# A helical minibinder for a Cellvibrio DUF2730 protein

A single tyrosine stood among the leucines, valines and polar side chains of this largely helical site. The target was a DUF2730 domain-containing protein from Cellvibrio, possibly just one domain of it, and the binder was a 71-residue design with two helices. Every structure and outcome here was computed, and none was measured.

Target sequence: MNIEEIKFGLGTVQWLVMAAIGIYAWVVRRGSASRTESEEKFAELEAQVLAVRERLVALEAEVKNMPTELSVRELIAQLASLKAYQEGNKQQLNTMQHTVNRINDFLLNQR

Starting binder: SDEIERLEKQKKRLREELAENGRGLDRAEEKAKRLLSGTDDPGMKKVIQSLLELIKDMRENKDLMEEMANN

Structure prediction before any mutation:
């Protein structure tokens, strides 16, 4: 076995080591970056959902003292229904993120 | 693996629900625009314009949730 064959063998091992390091780094970075990104997006989503709720409540209060057409009242009720679905979807996302965090924690703790 | 499969099903269902929410917002917007053009009362116009602005904000919520569901 000459030096060139040894260098080729070391290059193959080095490539495998670099691939394993890259996969490990990608997993760690994805878990950490994904968690941080998700927390920021959830904070933004919570703020936006709260703002919509407050604006809808304010609008409902404003309309309460007005002679308002049935069509407008029906539209307000439709938006209240759609808001409730969005609040439920927010909770579904929170549950899904909990599952993702558990899977990522499990994968990382296998080391 | 079963947990990951359940998560993927959950994501698909959530995306479908968000698409339905978006269509509901589109229908509400269309109705609000028709009511706005058919209304002469300045007070009612203000209410309908507030509803249109609220629909815009709710669509932004839907878009953010769709983005999050793709992760």
């Amino acid at each position: 076995m000459n030096i060139e064959e040894i260098k080729f063998g070391l290059g193959t091992v080095q490539w495998l080591v670099m691939a394993a390091i890259g996969i490990y780094a990608w997993v760690v970075r994805r878990g950490s970056a994904s968690r941080t990104e998700s927390e920021e997006k959830f904070a933004e989503l919570e703020a936006q959902v709260l703002a919509v709720r407050e604006r809808l409540v304010a609008l409902e209060a404003e309309v309460k003292n007005m002679p308002t057409e049935l069509s407008v009242r029906e539209l307000i009720a439709q938006l209240a229904s759609l808001k409730a679905y969005q609040e439920g979807n927010k909770q579904q996302l929170n549950t899904m993120q909990h599952t993702v965090n558990r899977i990522n924690d499990f994968l990382l703790n296998q080391r | 693996s079963d947990e990951i499969e359940r998560l993927e099903k959950q994501k698909k269902r959530l995306r479908e629900e968000l698409a339905e929410n978006g269509r509901g917002l589109d229908r509400a917007e269309e109705k609000a625009k028709r009511l706005l053009s058919g209304t002469d009362d300045p007070g009612m116009k203000k209410v309908i314009q507030s509803l249109l602005e609220l629909i815009k904000d709710m669509r932004e919520n839907k878009d953010l949730m769709e983005e999050m569901a793709n992760n």

Each round made substitutions in the best design so far, called the parent. Positions belong to the binder, while names such as Y85 belong to the target unless marked otherwise.

## 1. Positions 44 and 68

M to N at position 44, with M to L at 68, was predicted to stabilize the complex. In the binder's second helix, the asparagine traded methionine's contacts with T68 and V72 for the target's loop residue E69, a plausible neighbor for a polar group. The leucine kept the largely hydrophobic patch of K41, F42, L45 and L93. Either could have helped, and both were carried forward.

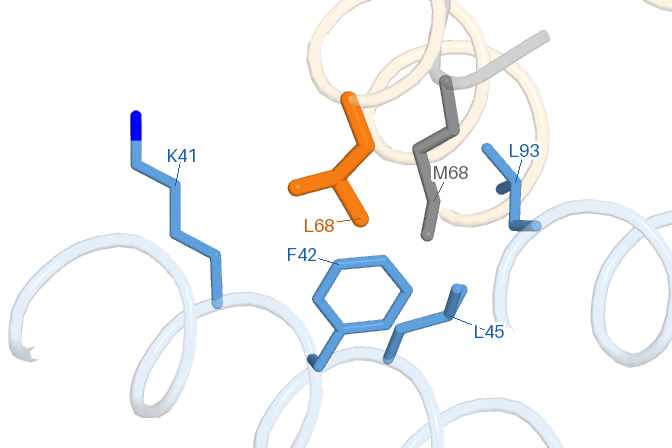
M to L at position 68 beside K41, F42, L45 and L93, with the old side chain gray, the new one orange and target residues blue. Throughout, dashed lines are the polar contacts of just the one model drawn; a bond that most other predictions lack is treated as absent in the text.

## 2. Positions 7, 10, 64 and 65

L to E at position 7, Q to I at 10, L to A at 64 and M to G at 65 made predicted binding far weaker. The variant could not be placed reliably. In the parent, position 7 had touched M96 and T99, while 64 and 65 had covered L45. Losing hydrophobic bulk at both ends was a likely cause.

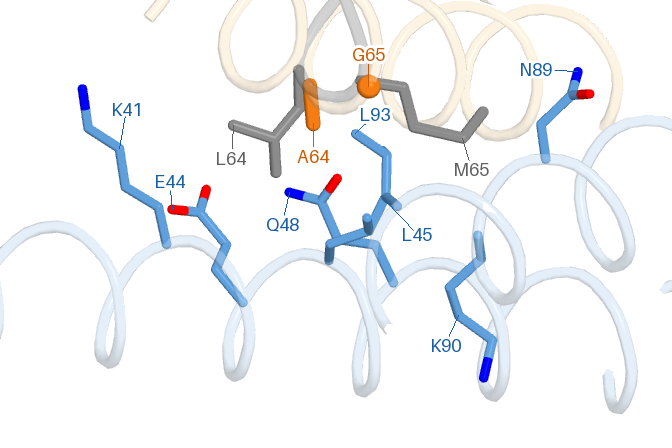
M to G at 65 and L to A at 64, laid onto the parent's pose near L45, N89 and L93.

## 3. Positions 10 and 65

With Q to I at position 10 and M to I at 65, the design was predicted to bind much worse. Position 10 still met M96. At 65, isoleucine retained L45 and N89 but lost Q86, K90 and L93, suggesting that methionine's flexible reach mattered.

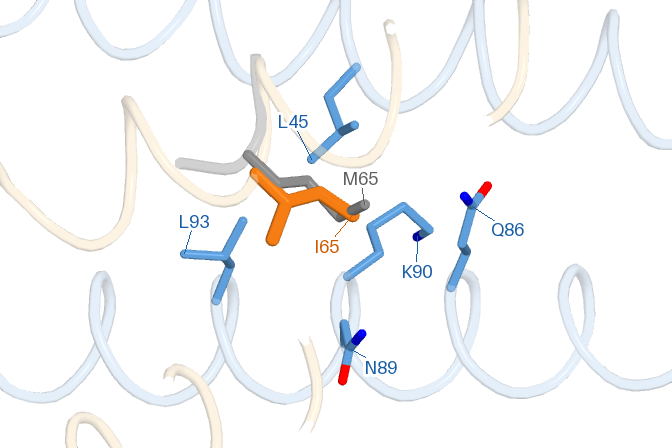
M to I at 65, with L45, Q86, N89, K90 and L93.

## 4. Positions 18 and 51

L to Y at position 18 and L to I at 51 were predicted to destabilize the complex greatly. The tyrosine stayed against N89, although the binder's nearby N21 lost its hydrogen bond to the L82 backbone. Isoleucine held L75, I76 and L79 but missed L59, perhaps because it branches closer to the backbone.

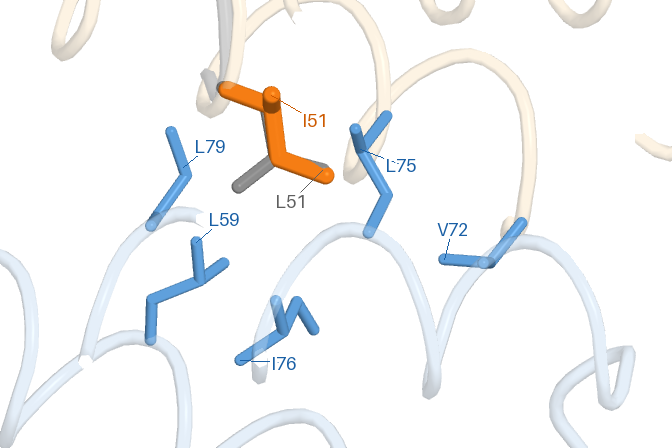
L to I at 51, with L59, L75, I76 and L79.

## 5. Positions 21 and 58

Predicted binding was much weaker after N to Q at position 21 and M to A at 58. Glutamine preserved a hydrogen bond to Q86 but not the one to the L82 backbone. Alanine kept only its backbone bond to Q86, probably leaving a gap where methionine had met V52, L82 and K83.

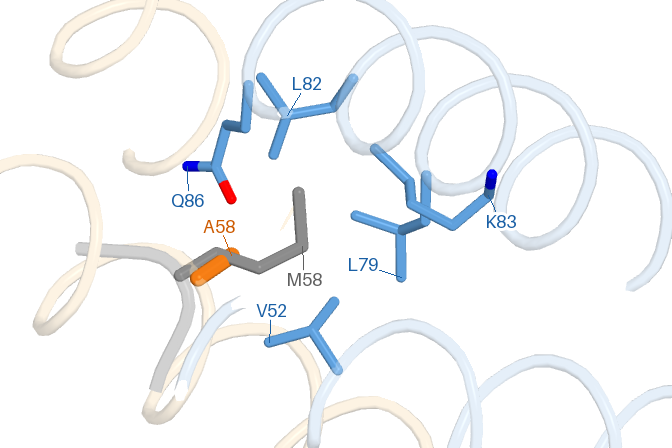
M to A at 58, with V52, L82, K83 and Q86.

## 6. Positions 30, 44, 68 and 69

E to K at position 30, N to M at 44, L to M at 68 and A to V at 69 left predicted binding about the same. The methionines recovered their original contacts, valine leaned on L93, and position 30 remained unengaged. Undoing round 1 thus carried no evident cost in this company, but the parent stayed.

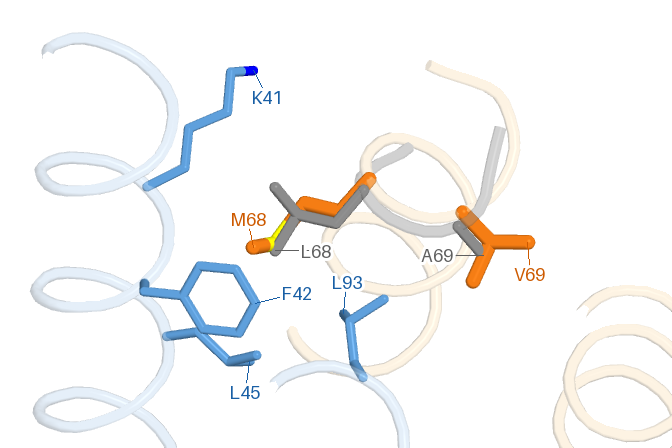
L to M at 68 and A to V at 69, with K41, F42, L45 and L93.

## 7. Positions 5 and 14

E to A at position 5, with L to N at 14, was predicted to bind far worse. Position 5 had no lasting target contact either way, so suspicion fell on 14, in the first helix. Leucine had nestled among N89, Q92 and L93. Asparagine lost N89, and its hydrogen bond to Q92 apparently could not replace that nonpolar bulk.

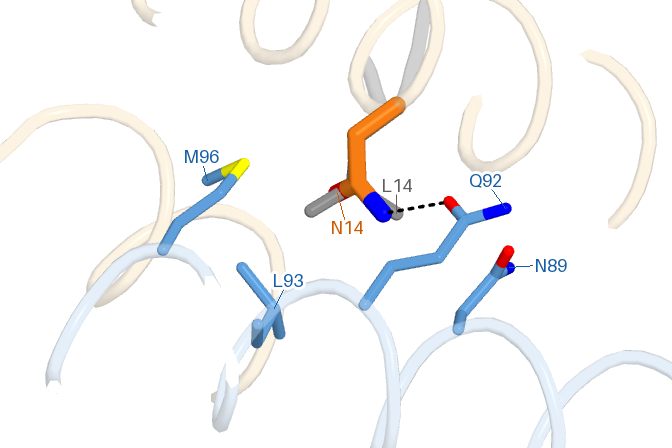
L to N at 14, with N89, Q92, L93 and M96.

## 8. Positions 10, 53, 64 and 68

Q to N at position 10, E to Y at 53, L to V at 64 and L to N at 68 were predicted to destabilize the complex severely. Position 10 kept M96, but tyrosine forfeited the salt bridge to R55. Valine left K41, E44 and L45, and the asparagine at 68 retained only L93, probably uncovering the hydrophobic patch.

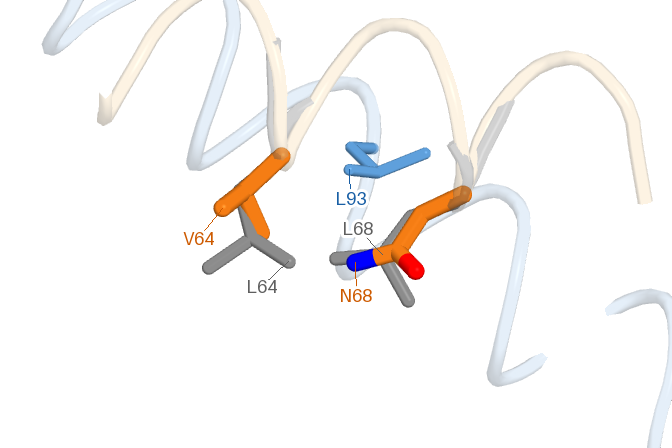
L to N at 68 and L to V at 64 near L93, with the old binder laid onto the new pose.

## 9. Positions 31, 32, 35 and 54

K to I at position 31, A to G at 32, L to H at 35 and L to R at 54 gave far weaker predicted binding. No dependable pose emerged. Arginine would have brought charge against V52 and L56, close to the positive R55, while glycine might have loosened the first helix near L75.

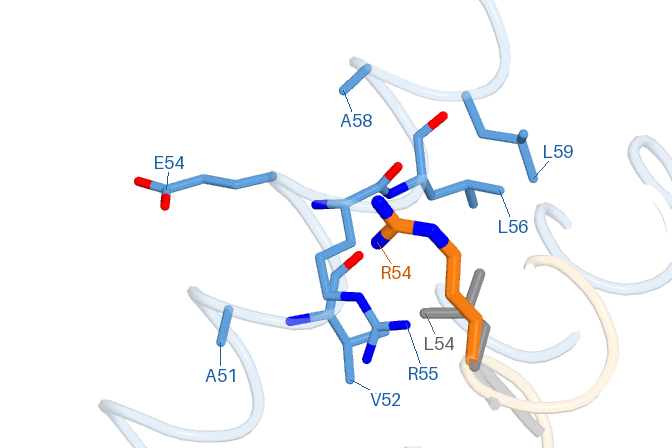
L to R at 54, laid onto the parent's pose near V52, R55 and L56.

## 10. Positions 18, 32, 47 and 48

The variant with L to F at position 18, A to S at 32, V to A at 47 and I to M at 48 was predicted to bind much worse. Its placement was uncertain. Valine had bridged L59, V63, M66 and V72, a hydrophobic surface that alanine would struggle to cover, though the other substitutions could have contributed.

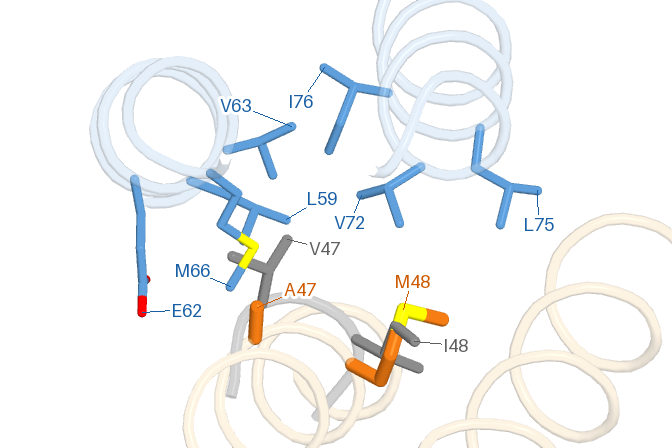
V to A at 47 and I to M at 48, with L59, V63, M66 and V72.

## 11. Positions 14, 17, 54 and 65

L to S at position 14, E to A at 17, L to M at 54 and M to Q at 65 greatly weakened predicted binding. Alanine found Y85, and methionine exchanged V52 and L56 for L79. Serine and glutamine both hydrogen-bonded to N89, but lost L93 and L45 respectively. Polar bonds again seemed poor payment for hydrophobic contact.

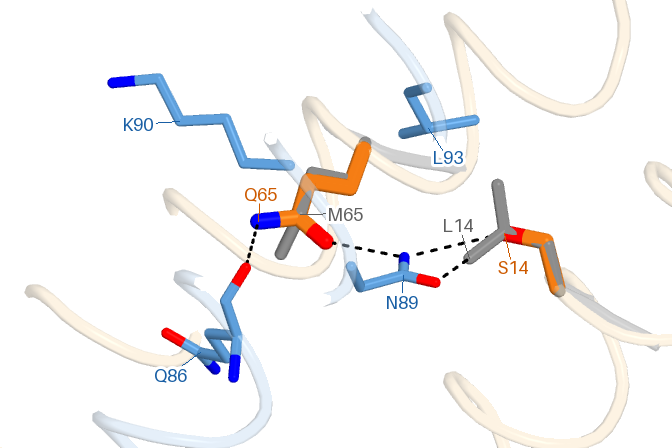
M to Q at 65 and L to S at 14 near Q86, N89, K90 and L93, with the old binder laid onto the new pose.

## 12. Positions 3, 17, 24 and 58

E to R at position 3, E to Q at 17, G to A at 24 and M to L at 58 were predicted to destabilize the complex. Arginine left T99, glutamine bonded to N89, and alanine reached L82. Leucine swapped L82 for L79, while the binder's N21 lost its bond to the L82 backbone. These mixed changes identified no single cause.

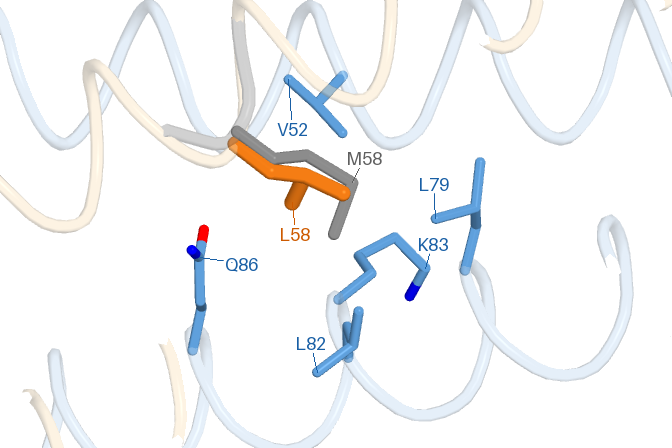
M to L at 58, with V52, L79, L82, K83 and Q86.

## 13. Positions 7, 11, 53 and 54

Predicted binding was essentially unchanged by L to W at position 7, K to R at 11, E to A at 53 and L to V at 54. Tryptophan added V100 and a hydrogen bond to the M96 backbone, while arginine stayed on M96. Alanine gave up the R55 salt bridge, and valine shifted from V52 and L56 to R55 and L79. Gains and losses may have cancelled, and none was kept.

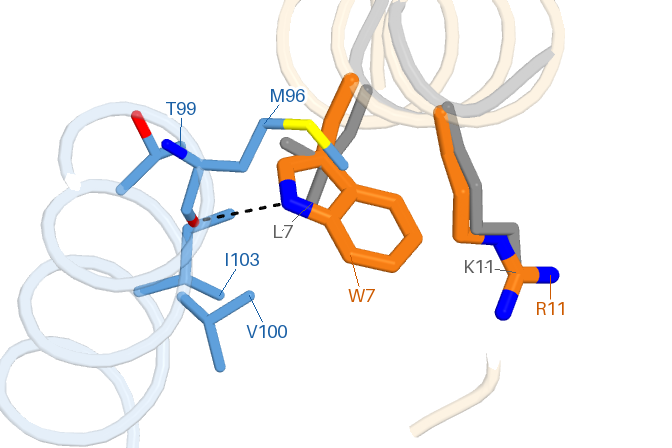
L to W at 7 and K to R at 11, with M96, T99, V100 and I103.

## 14. Positions 46 and 54

K to R at position 46 and L to I at 54 made predicted binding stronger. Arginine formed a salt bridge with E62, where lysine had made no lasting contact. Isoleucine released V52 but kept L56 and added R55 and L79. Charge pairing and hydrophobic fit could each have helped, and this design became the parent.

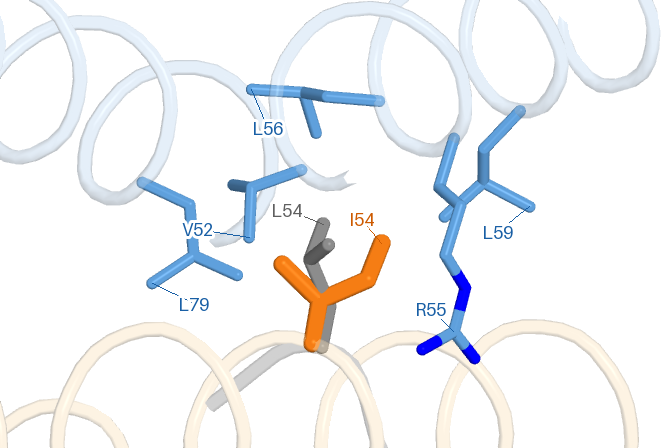
L to I at 54, with V52, R55, L56 and L79.

## 15. Positions 11 and 17

K to E at position 11, with E to V at 17, was predicted to bind far worse. Position 11 remained against M96 despite its reversed charge. Valine could not maintain glutamate's hydrogen bond to N89, and the binder's I54 lost L79. These modest changes did not fully explain so large a drop.

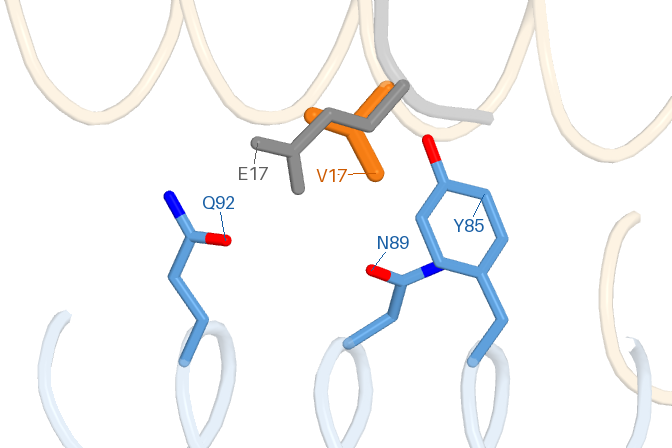
E to V at 17, with Y85, N89 and Q92.

## 16. Positions 67 and 68

E to K at position 67 and L to Q at 68 were predicted to destabilize the complex sharply. The binder's location became uncertain. Glutamate had paired with K41, which lysine would be expected to repel, and glutamine offered a polar amide to the greasy F42, L45 and L93.

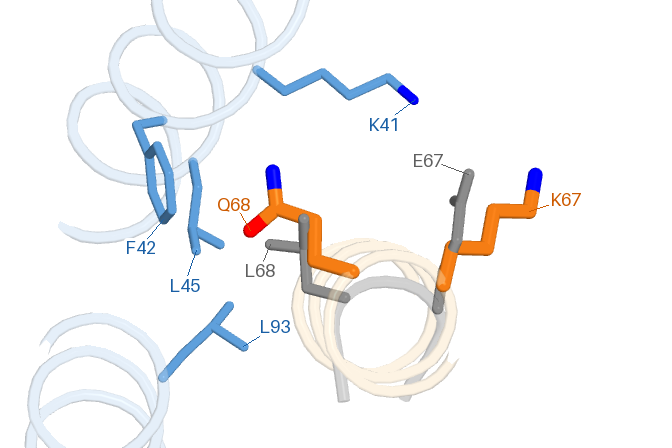
L to Q at 68 and E to K at 67, with K41, F42, L45 and L93.

## 17. Positions 21 and 64

After N to V at position 21 and L to Y at 64, predicted binding was much weaker. Valine touched Y85 but abandoned Q86. Tyrosine kept L45 and lost E44, and the neighboring salt bridge from position 67 to K41 disappeared, possibly because the ring fitted poorly.

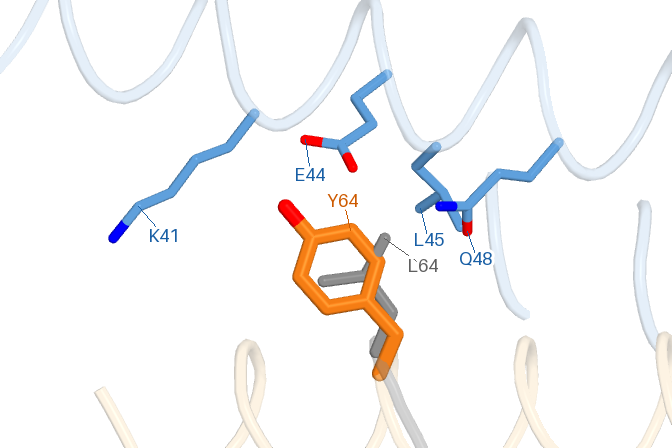
L to Y at 64, with K41, E44, L45 and Q48.

## 18. Positions 17, 21, 35 and 68

E to D at position 17, N to F at 21, L to D at 35 and L to M at 68 were predicted to stabilize the complex. Phenylalanine gave up the Q86 hydrogen bond but lay across L82, Y85 and Q86, a broader nonpolar contact than valine had managed. Aspartate at 17 met Y85 and bonded to Q92 instead of N89. Position 35 only grazed the target, and 68 kept its patch. Covering Y85 plausibly helped, though no substitution was isolated, and all four passed into the new parent.

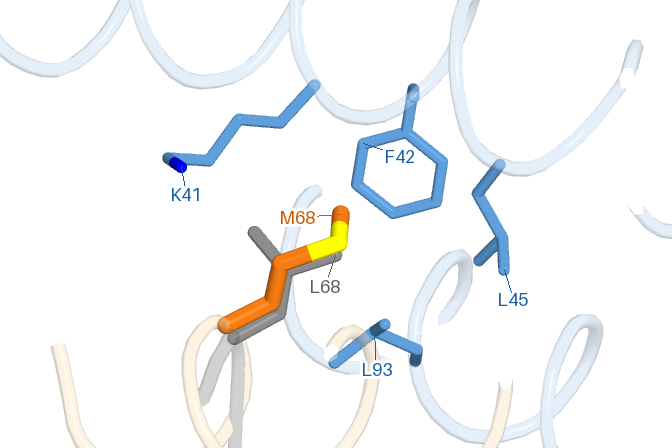
L to M at 68, with K41, F42, L45 and L93.

## 19. Positions 18 and 20

L to V at position 18, with E to V at 20, was predicted to bind worse. The valines retained N89 and Y85 respectively, while the binder's M68 lost L45. Local contacts explained little, although valine's modest helix propensity might have mattered.

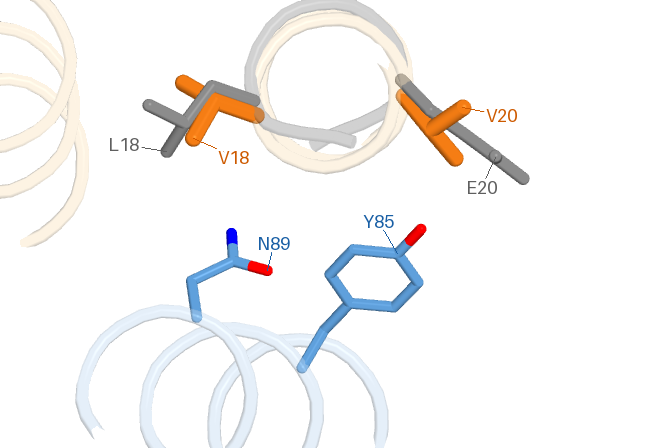
E to V at 20 and L to V at 18, with Y85 and N89.

## What the predictions favored

The best design came from round 18. It had a confidently modelled interface and was predicted to bind far better than the start, from which it differed by the binder's D17, F21, D35, N44, R46 and I54.

Final binder: SDEIERLEKQKKRLREDLAEFGRGLDRAEEKAKRDLSGTDDPGNKRVIQSLLEIIKDMRENKDLMEEMANN

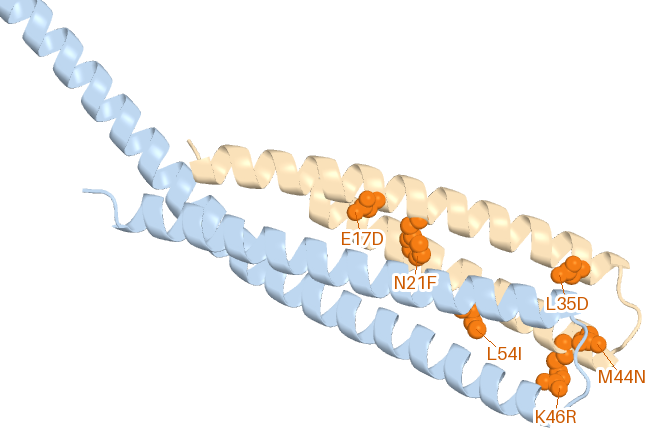
The final complex, with the target pale blue, the binder pale orange and side chains that differ from the start as orange spheres.

The predictions favored a long hydrophobic seam, though grouped substitutions left individual contributions uncertain. On the first helix, that meant a large nonpolar residue at 7 against M96, leucine at 14 against L93, and phenylalanine at 21 beside Y85. On the second, it meant valine at 47, leucine at 51 and isoleucine at 54 along L56, L59, V63 and L79, with methionine at 58 reaching V52 and L82. Leucine at 64, methionine at 65, and either at 68 covered the region around F42, L45 and L93.

Along the edges, the favored design paired opposite charges: arginine at 46 with E62, aspartate at 57 with R55, and glutamate at 67 with K41. The predictions argued against polar replacements at 14, 65 and 68, much smaller side chains at 47, 58, 64 and 65, and positive charges at 54 or 67, near R55 and K41.